Designing a minibinder against a Cytophagales LEA-2 domain protein

The target, a late embryogenesis abundant (LEA-2) subgroup domain-containing protein from Cytophagales, has this sequence: MTTLIVFSTACSTAPATEPLPNVPDQYEVRNIQYFLAPTDRIDTLTVQLKGINVQNPTNTLTTQQVEVTFDELVKTSQFSFDKTTPLPNQLDLTQIEVPVPRSWNGGNSFDFFSKKFPLSSIQQRQPYGANEKQTVAIKIPPKSSIAISRQIDSYLLTCSFQATIENKMTGQSFPLSGKWQGLLRYNNASTSLKESPL

The starting binder has 87 residues: MKRIYVKITYEEDSSGSFTETVTPNSSDDGFPTDGDTYFIVVLQRESPDTVSLTIEIIDEDTDEKERYDVTAILTKKDGVRETVIVL

Backbone model:
Amino acid sequence: MTTLIVFSTACSTAPATEPLPNVPDQYEVRNIQYFLAPTDRIDTLTVQLKGINVQNPTNTLTTQQVEVTFDELVKTSQFSFDKTTPLPNQLDLTQIEVPVPRSWNGGNSFDFFSKKFPLSSIQQRQPYGANEKQTVAIKIPPKSSIAISRQIDSYLLTCSFQATIENKMTGQSFPLSGKWQGLLRYNNASTSLKESPL
Amino acid sequence: MKRIYVKITYEEDSSGSFTETVTPNSSDDGFPTDGDTYFIVVLQRESPDTVSLTIEIIDEDTDEKERYDVTAILTKKDGVRETVIVL
């Protein structure tokens, strides 16, 4: 008489009962890590900034007041999320702010921007430095035109992330992963002044 | 003390137009891979061999801006001049 013991039922797990939403829940990020997967990249794009174009048709030196702003200089952040775990219906990821990459130091090593961004699939924008409007005086020689053009390189990062979101009210944790895309930094500014006779 | 390499080029075409291009480099020791962003707010010709520029630096750690007014001397005969600006 041979007794066979089979543990076939120990692998069954009950589906997790989704907690009833009790608004507001308190969700936090516990951990976020950024890394480069094989398809991730840094793209360089040269951005043309607002320039100055003025003329002096007279026979005397003139000075013209011109307003200047740099509202093209922005930090950007956009997440896309993998469908790895269902999220609670009332979770608004955009209420959770996380650090985002500022620079890439090789491998999976990143420095972070000074300000946090929401976990949003809609591109978010913040000023890259102060965007104050200012007035400059431009000296224009007789019978001349002045064109000042400016450009800068932007480095756009596409990378991957992993995070854990925790509900402090219930203790449930949710894995969150996907892609991050945003401005990494600006570099290689160039400014040209062209003076031409009229 | 910050050191910025500034490349200044000069071109004159057959119509009498001239172009002066100023490109700051944020490092005199190698590659500007990290740190502050530099750009020119104003570039003006002061004399046949001098330009004035206002350099703005954005500190990427604090997002604060610093401005520096500088004058650079050009050598028109060669068409290109590099200099180091100490801020």

The site is mostly beta strand. The binder's second strand pairs with the target's Thr191, Leu193 and Glu195, while its third runs past the target's Phe70, Leu73, Val136 and Lys139. All structures and binding changes here come from computer predictions, not measurements.

Each round mutates the best design so far, called the reference, which stays in place until something beats it. Mutated residues are always the binder's, and the residues they touch are the target's.

In the starting design, Phe39 packs against Phe70 and Leu73, and Ile40 against Thr191. Would Phe39Tyr and Ile40Gln make any difference to binding? Yes, it is predicted to be weaker. Tyr39 only grazes Ala189, Gln40 moves against Phe70, and the binder's Thr37 and Gln44 lose hydrogen bonds to the target's backbone. Polar groups may suit this greasy patch poorly.

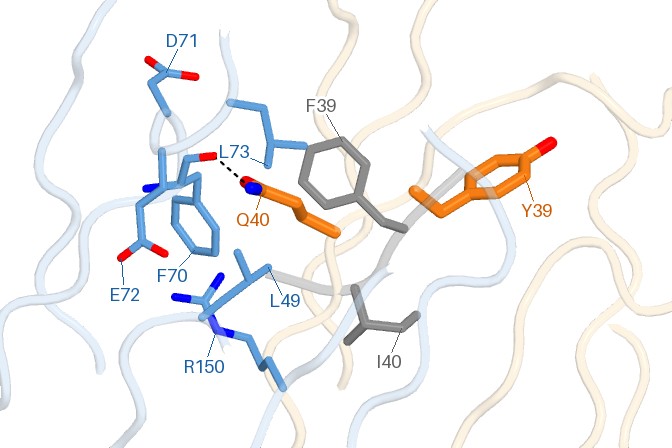
Phe39Tyr and Ile40Gln near the target's Phe70, Leu73 and Arg150, with the old binder overlaid on the new pose, old side chains gray, new ones orange and target residues blue. These views use one predicted model apiece and draw its polar contacts as dashes; the text goes by what most predictions agree on, which may be fewer bonds.

Thr33 makes a backbone hydrogen bond to Arg185, Gly35 has no steady partner, and Leu43 brushes Leu193. Are Thr33Ser, Gly35Glu and Leu43Glu together affinity-enhancing, affinity-reducing or neutral? Sharply affinity-reducing, in the prediction, with no reliable pose. A charge beside Leu193 could be costly, as could losing a flexible loop glycine.

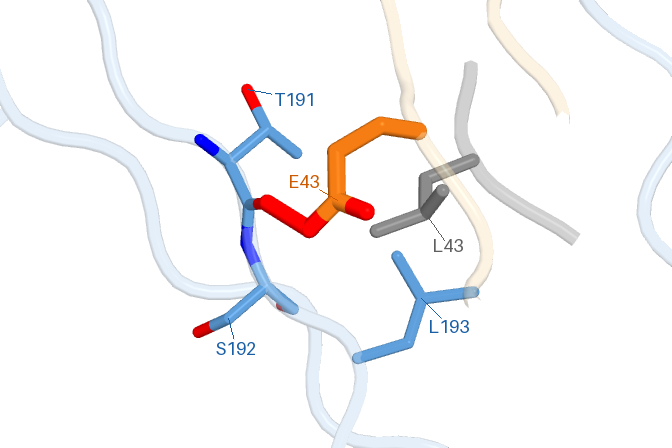
Leu43Glu beside the target's Thr191, Ser192 and Leu193.

Val41 rests on Phe70, while Arg45 has no regular contact. Would Val41His and Arg45Leu compromise the binder's hold? Yes, the model suggests severely, and it cannot place the binder with confidence. Histidine may be too bulky or polar for the space by Phe70.

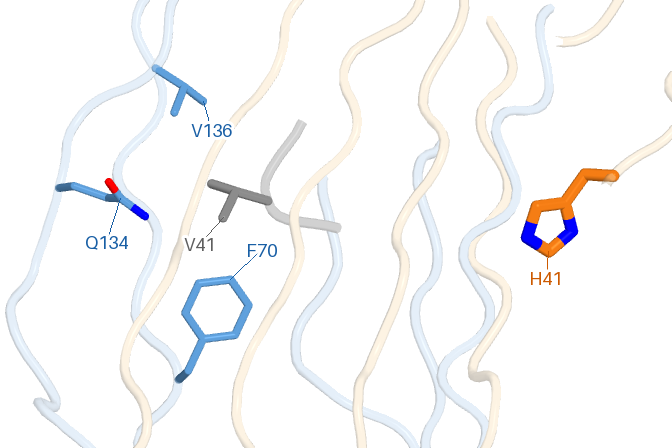
Val41His, overlaid on the reference pose, near the target's Phe70, Gln134 and Val136.

Thr21 hydrogen-bonds to Ser192, Leu43 lies lightly against Leu193, and Glu46 forms a salt bridge with Lys139. With Thr21Ala, Leu43Ile and Glu46Met, is binding tightened or loosened? Greatly loosened, by the look of the prediction, which gives no dependable pose. Alanine and methionine cannot make those polar links, which may contribute.

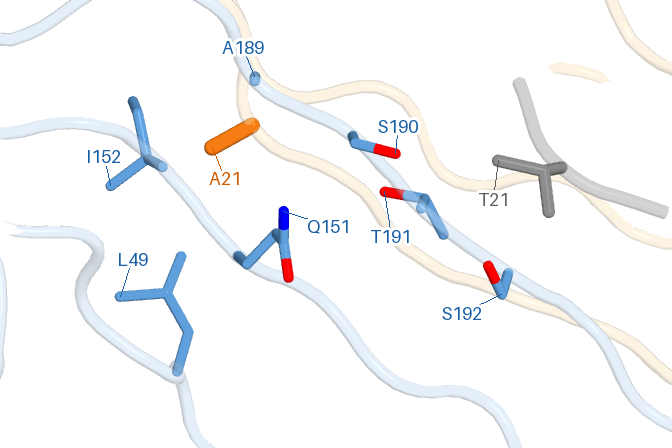
Thr21Ala, overlaid on the reference pose, near the target's Ser190, Thr191 and Ser192.

Phe39 covers Phe70 and Leu73, and Ile58 sits on Tyr128. Would you expect Phe39Thr and Ile58Leu to help the binder engage? No, they are predicted to hinder it badly, leaving its placement uncertain. Threonine is probably too small and polar to stand in for the ring.

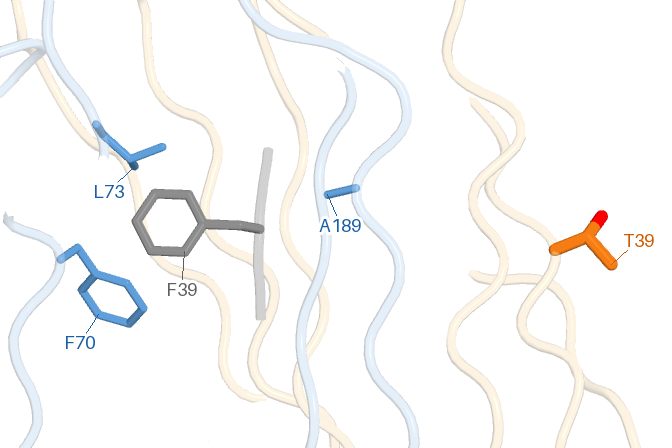
Phe39Thr, overlaid on the reference pose, near the target's Phe70, Leu73 and Ala189.

Ile40 packs on Thr191, and Glu60, in a loop, just reaches Arg102 and Arg185. Would Ile40Val and Glu60Val change how well the binder holds? Yes, computed binding weakens. Val40 keeps its partner, and Val60 settles on Tyr128 as the binder's Ile58 leaves it. Some new contacts appear, but the binder's Asp63 loses its bond to Ser114. Removing an acid near these arginines may be unfavorable.

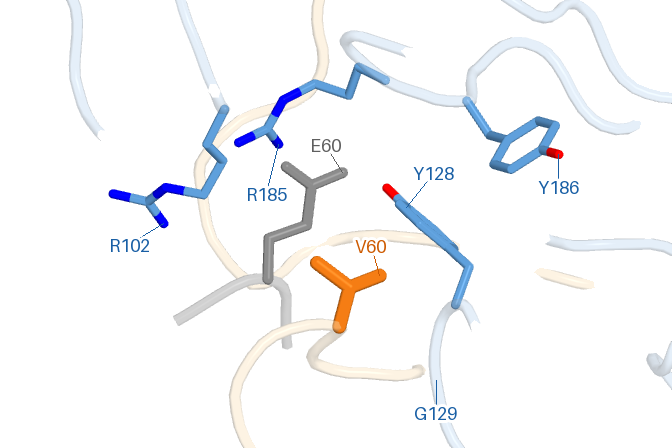
Glu60Val among the target's Arg102, Tyr128 and Arg185.

Gly16 skims Glu195 and Pro197, Thr21 bonds to Ser192, Ile40 meets Thr191, and Gln44 bonds to the backbone of Lys139. Do Gly16Leu, Thr21Asn, Ile40Gln and Gln44Phe raise affinity, lower it or leave it alone? Predicted affinity falls steeply, and no convincing pose emerges. Phenylalanine cannot make glutamine's side-chain hydrogen bond, though any of these mutations could be responsible.

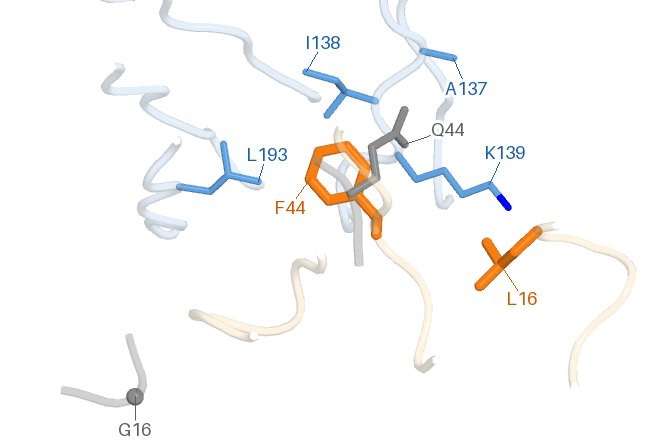
Gln44Phe and Gly16Leu, with the target's Ala137, Ile138, Lys139 and Leu193.

Ser17 packs against and hydrogen-bonds to Ser196, while Asp63 touches Phe113 and bonds to Ser114. Would Ser17Met and Asp63Trp put the hold at risk? Yes, it is expected to loosen. Met17 lies on Ser196 and Pro197, and Trp63 spreads over a patch including Phe113, Lys115 and Tyr128. Both give up their hydrogen bonds, as does the binder's Thr37 at Tyr186. The extra packing apparently fails to compensate.

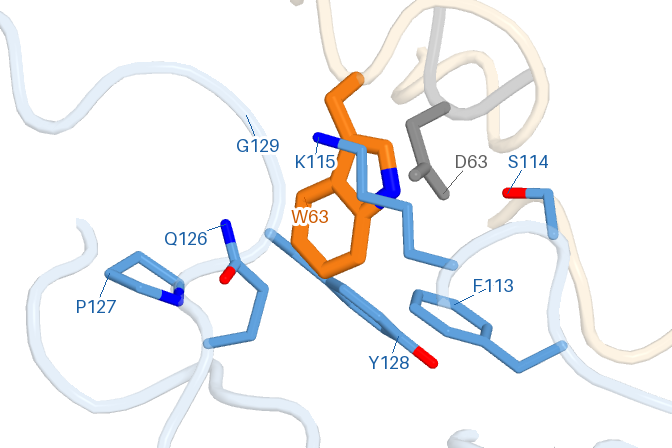
Asp63Trp by the target's Phe113, Lys115, Pro127 and Tyr128.

Phe18 pairs backbones with Glu195, Thr23 and Pro24 graze Ala189, and Val41 packs on Phe70. Do Phe18Tyr, Thr23Trp, Pro24Arg and Val41Phe tighten or loosen binding? The model has it much looser, with no trustworthy pose. Every replacement is larger, so crowding is plausible, and this is another loss with a ring at position 41.

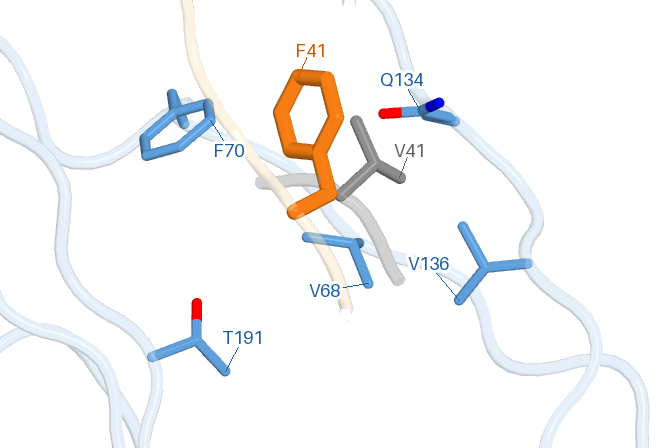
Val41Phe near the target's Val68, Phe70, Gln134 and Val136.

Val22 pairs backbones with Thr191, and Thr37 packs on and bonds to Tyr186. Pro32 brushes Arg185 and Asn187, and Glu56 brushes Phe70. Should Val22Ile, Pro32Ala, Thr37Gly and Glu56Asp help engagement? No, the prediction is far worse and the pose unresolved. Glycine removes the side chain that meets Tyr186 and may destabilize the strand.

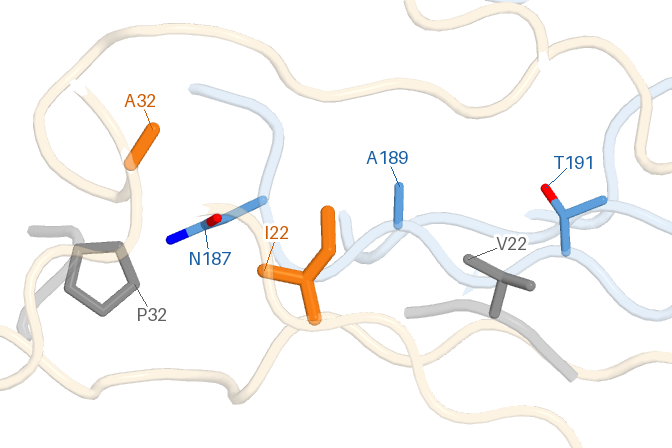
Val22Ile and Pro32Ala, overlaid on the reference pose, near the target's Asn187, Ala189 and Thr191.

Pro32 has only that light touch on Arg185 and Asn187, and Arg45 has no steady partner. Would Pro32Ala and Arg45Met alter binding? Yes, it is predicted to be far weaker, without a credible pose. Such sparse contacts do not explain the drop.

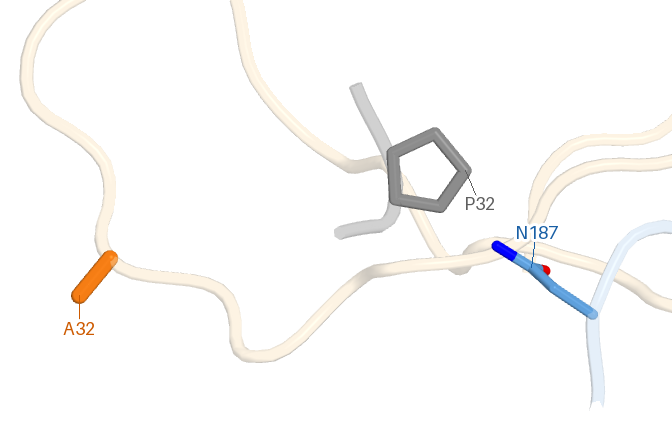
Pro32Ala, overlaid on the reference pose, beside the target's Asn187.

Val22 pairs with Thr191 through its backbone, and Phe31, in a loop, has no lasting contact. Is the Val22Ala and Phe31Pro variant affinity-enhancing, affinity-reducing or neutral? Affinity-enhancing, by the model, and it becomes the reference. Ala22 keeps the pairing, which needs no large side chain. Pro31 packs on the target's Ile42, Trp104 and Tyr155, and the binder's Pro32 settles on Arg185. Proline may stiffen the loop into a shape that fits this hydrophobic patch, though neither mutation is tested alone.

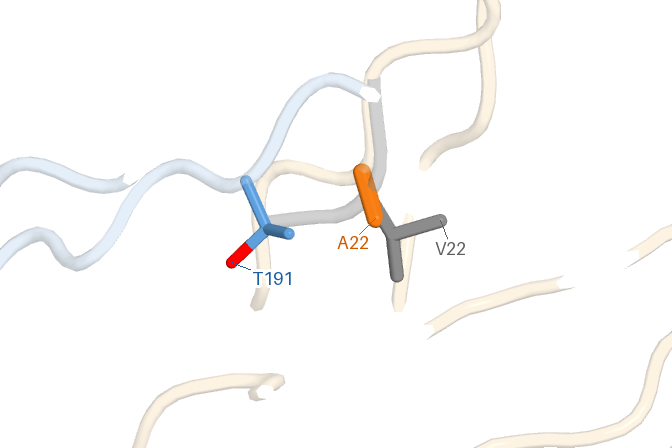
Val22Ala beside the target's Thr191.

Pro32 now rests on Tyr155 and Arg185, while Asp69 and Thr75 make no regular target contact. Would Pro32Leu, Asp69Asn and Thr75Asn compromise the hold? Yes, heavily, according to the prediction, which finds no secure pose. The contacts offer no clear explanation, and the mutations cannot be separated here.

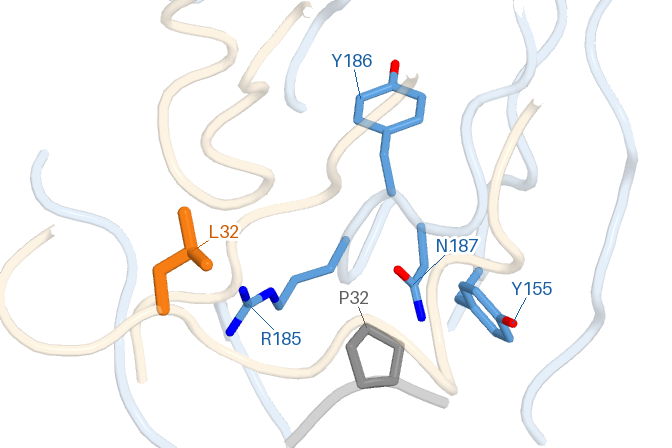
Pro32Leu, overlaid on the reference pose, near the target's Tyr155, Arg185 and Asn187.

Glu20 pairs backbones with Leu193, Leu43 now packs on Thr191, and Asp69 stays out of contact. With Glu20Tyr, Leu43Met and Asp69Asn, is binding tighter or looser? Tighter, as modelled, and all three carry forward. Tyr20 keeps the pairing and packs on Leu193, Met43 spans Thr191 and Leu193, and Asn69 remains unengaged. The binder's Val41 gains a backbone bond to Arg150, while its Thr21 loses the bond to Ser192. Better cover for the hydrophobic Leu193 is a likely benefit.

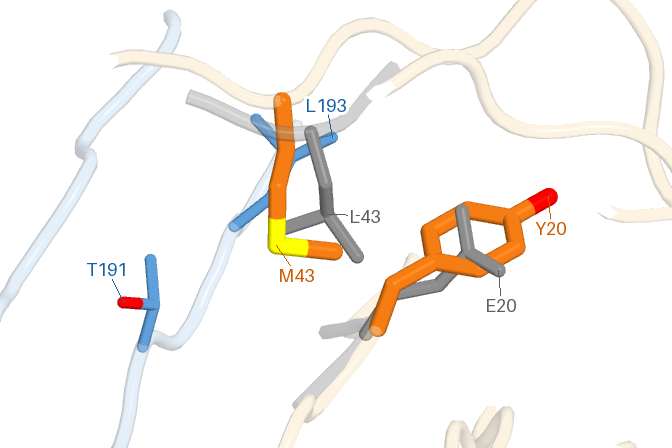
Glu20Tyr and Leu43Met beside the target's Thr191 and Leu193.

Gly30 grazes Tyr155, Pro32 sits on Tyr155 and Arg185, and the binder's Val42 packs on Val136 and Ile138. Glu60 bonds to Arg102 through its backbone and forms a salt bridge with Arg185. Would you expect Gly30Asn, Pro32Leu, Val42Lys and Glu60Asp to help? Yes, predicted binding improves, making this the new reference.

Leu32 packs on the target's Ile42, Trp104 and Tyr155 and pairs backbones with Trp104, something proline, lacking an amide hydrogen, cannot do as a donor. Lys42 keeps Val136 and bonds to the backbone of Ala137. Asp60 forms a salt bridge with Arg102 and bonds to Tyr128. Asn30 has no steady partner, and the binder's Tyr20 stops packing on Leu193. The added polar links may explain the gain, but Pro32Leu also appeared in the earlier setback, so its value seems to depend on its company.

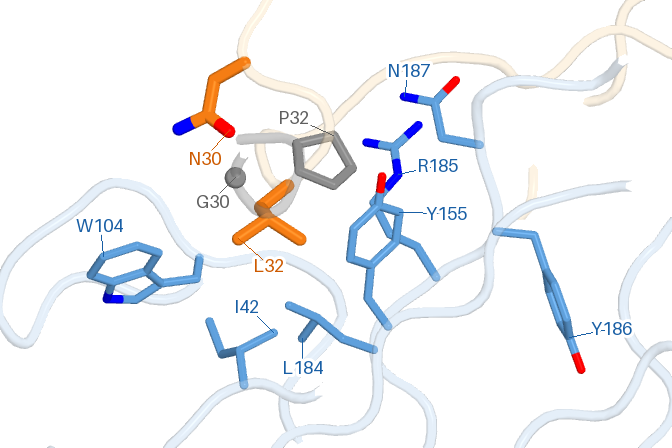
Pro32Leu and Gly30Asn near the target's Ile42, Trp104, Tyr155 and Arg185.

Pro24 packs on Asn188 and Ala189, Ile58 and Asp63 touch Gly129, and Asp63 forms a salt bridge with Lys115. Would Pro24Val, Ile58Val and Asp63Gly shift binding? No, the prediction is essentially unchanged, so the reference stays. Val24 pairs backbones with Asn188 and Ala189, and Val58 also reaches Ala130. Gly63 gives up the salt bridge, and the binder's Pro31 and Thr33 lose bonds. Gains and losses seem to cancel.

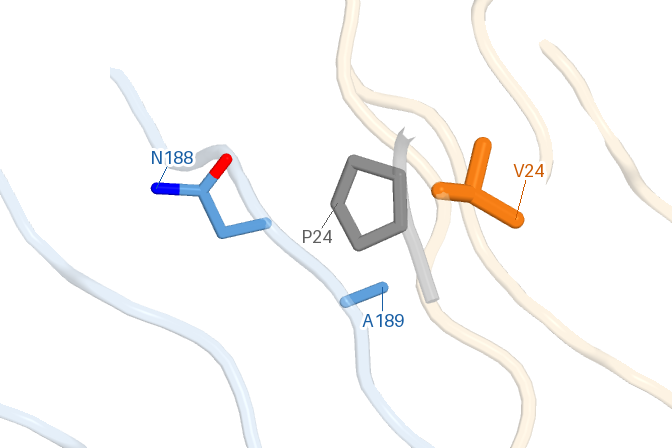
Pro24Val beside the target's Asn188 and Ala189.

Asn30 is unengaged, Asp34 forms a salt bridge with Arg102 but lies near the like-charged Asp111, and Phe39 packs on Phe70, Leu73 and Ile152. Asp61 touches Arg102 and Phe113 and bonds to Ser114. Do Asn30Asp, Asp34Trp, Phe39Gln and Asp61Asn enhance affinity, reduce it or neither? They reduce the computed affinity. Asp30 stays free, Trp34 makes a backbone bond to Arg185, and Asn61 barely reaches its old partners. Gln39 keeps Leu73 and bonds to Arg150, but leaves Phe70 and Ile152. Losing both the ring and the acids near Arg102 probably hurts.

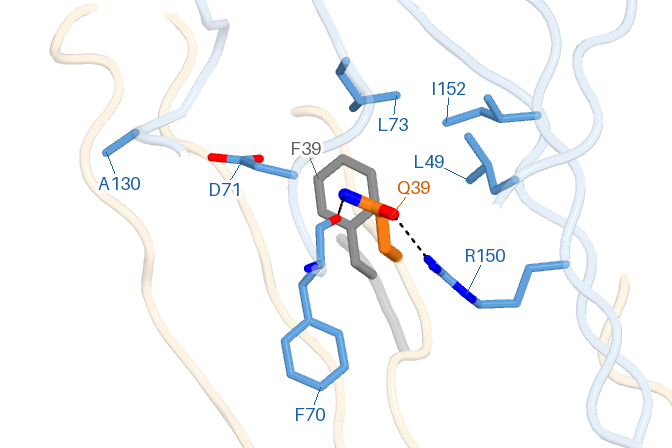
Phe39Gln among the target's Phe70, Leu73, Arg150 and Ile152.

Leu32 sits against the target's Ile42, Trp104 and Tyr155, and Thr33 bonds to Arg185 through its backbone. Would Leu32Val and Thr33Ser compromise the hold? Unlikely; it is predicted to stay about the same, and the reference stands. Val32 keeps leucine's contacts and adds Leu184 and Arg185, while the binder's Pro31 loses its bond to Arg185. Ser33 keeps its own, presumably because backbone bonds tolerate similar side chains.

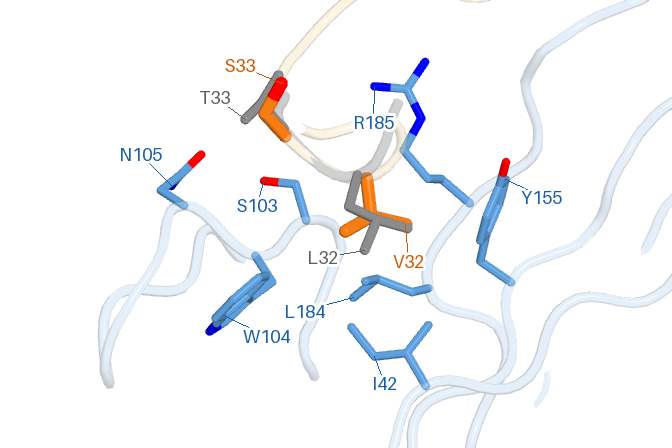
Leu32Val and Thr33Ser near the target's Ile42, Trp104, Tyr155 and Arg185.

The best design overall carries Glu20Tyr, Val22Ala, Gly30Asn, Phe31Pro, Pro32Leu, Val42Lys, Leu43Met, Glu60Asp and Asp69Asn. It is predicted to bind far better than the start, with a confidently modelled interface.

Its sequence is: MKRIYVKITYEEDSSGSFTYTATPNSSDDNPLTDGDTYFIVKMQRESPDTVSLTIEIIDDDTDEKERYNVTAILTKKDGVRETVIVL

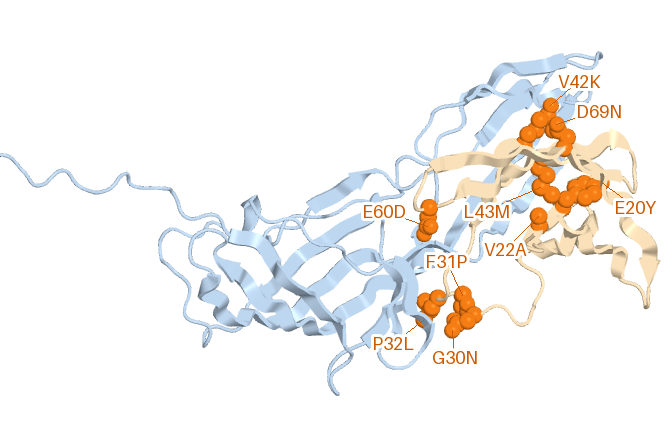
The final complex, with the target pale blue, the binder pale orange and side chains that differ from the start as orange spheres.

So what does this target want? The predictions favor backbone pairing from binder positions 18, 20 and 22 to the target's Glu195, Leu193 and Thr191. They favor proline at 31, followed by leucine or valine against the target's Ile42, Trp104 and Tyr155. On the binder's third strand, they favor phenylalanine at 39 for Phe70 and Leu73, aliphatic side chains at 40 and 41, and methionine at 43 for Leu193. Polar residues suit the margins: the binder's Thr37 at Tyr186, its Gln44 and Glu46 at Lys139, and its acids at 34, 60 and 61 around Arg102.

The changes to avoid, on these predictions, are polar replacements at 39 and 40, rings at 41, a charge at 43, loss of Arg45 (which ends up paired with the target's Glu195), and trading hydrogen bonds for bulk. Every mutation is tried in company, so these preferences remain inferences.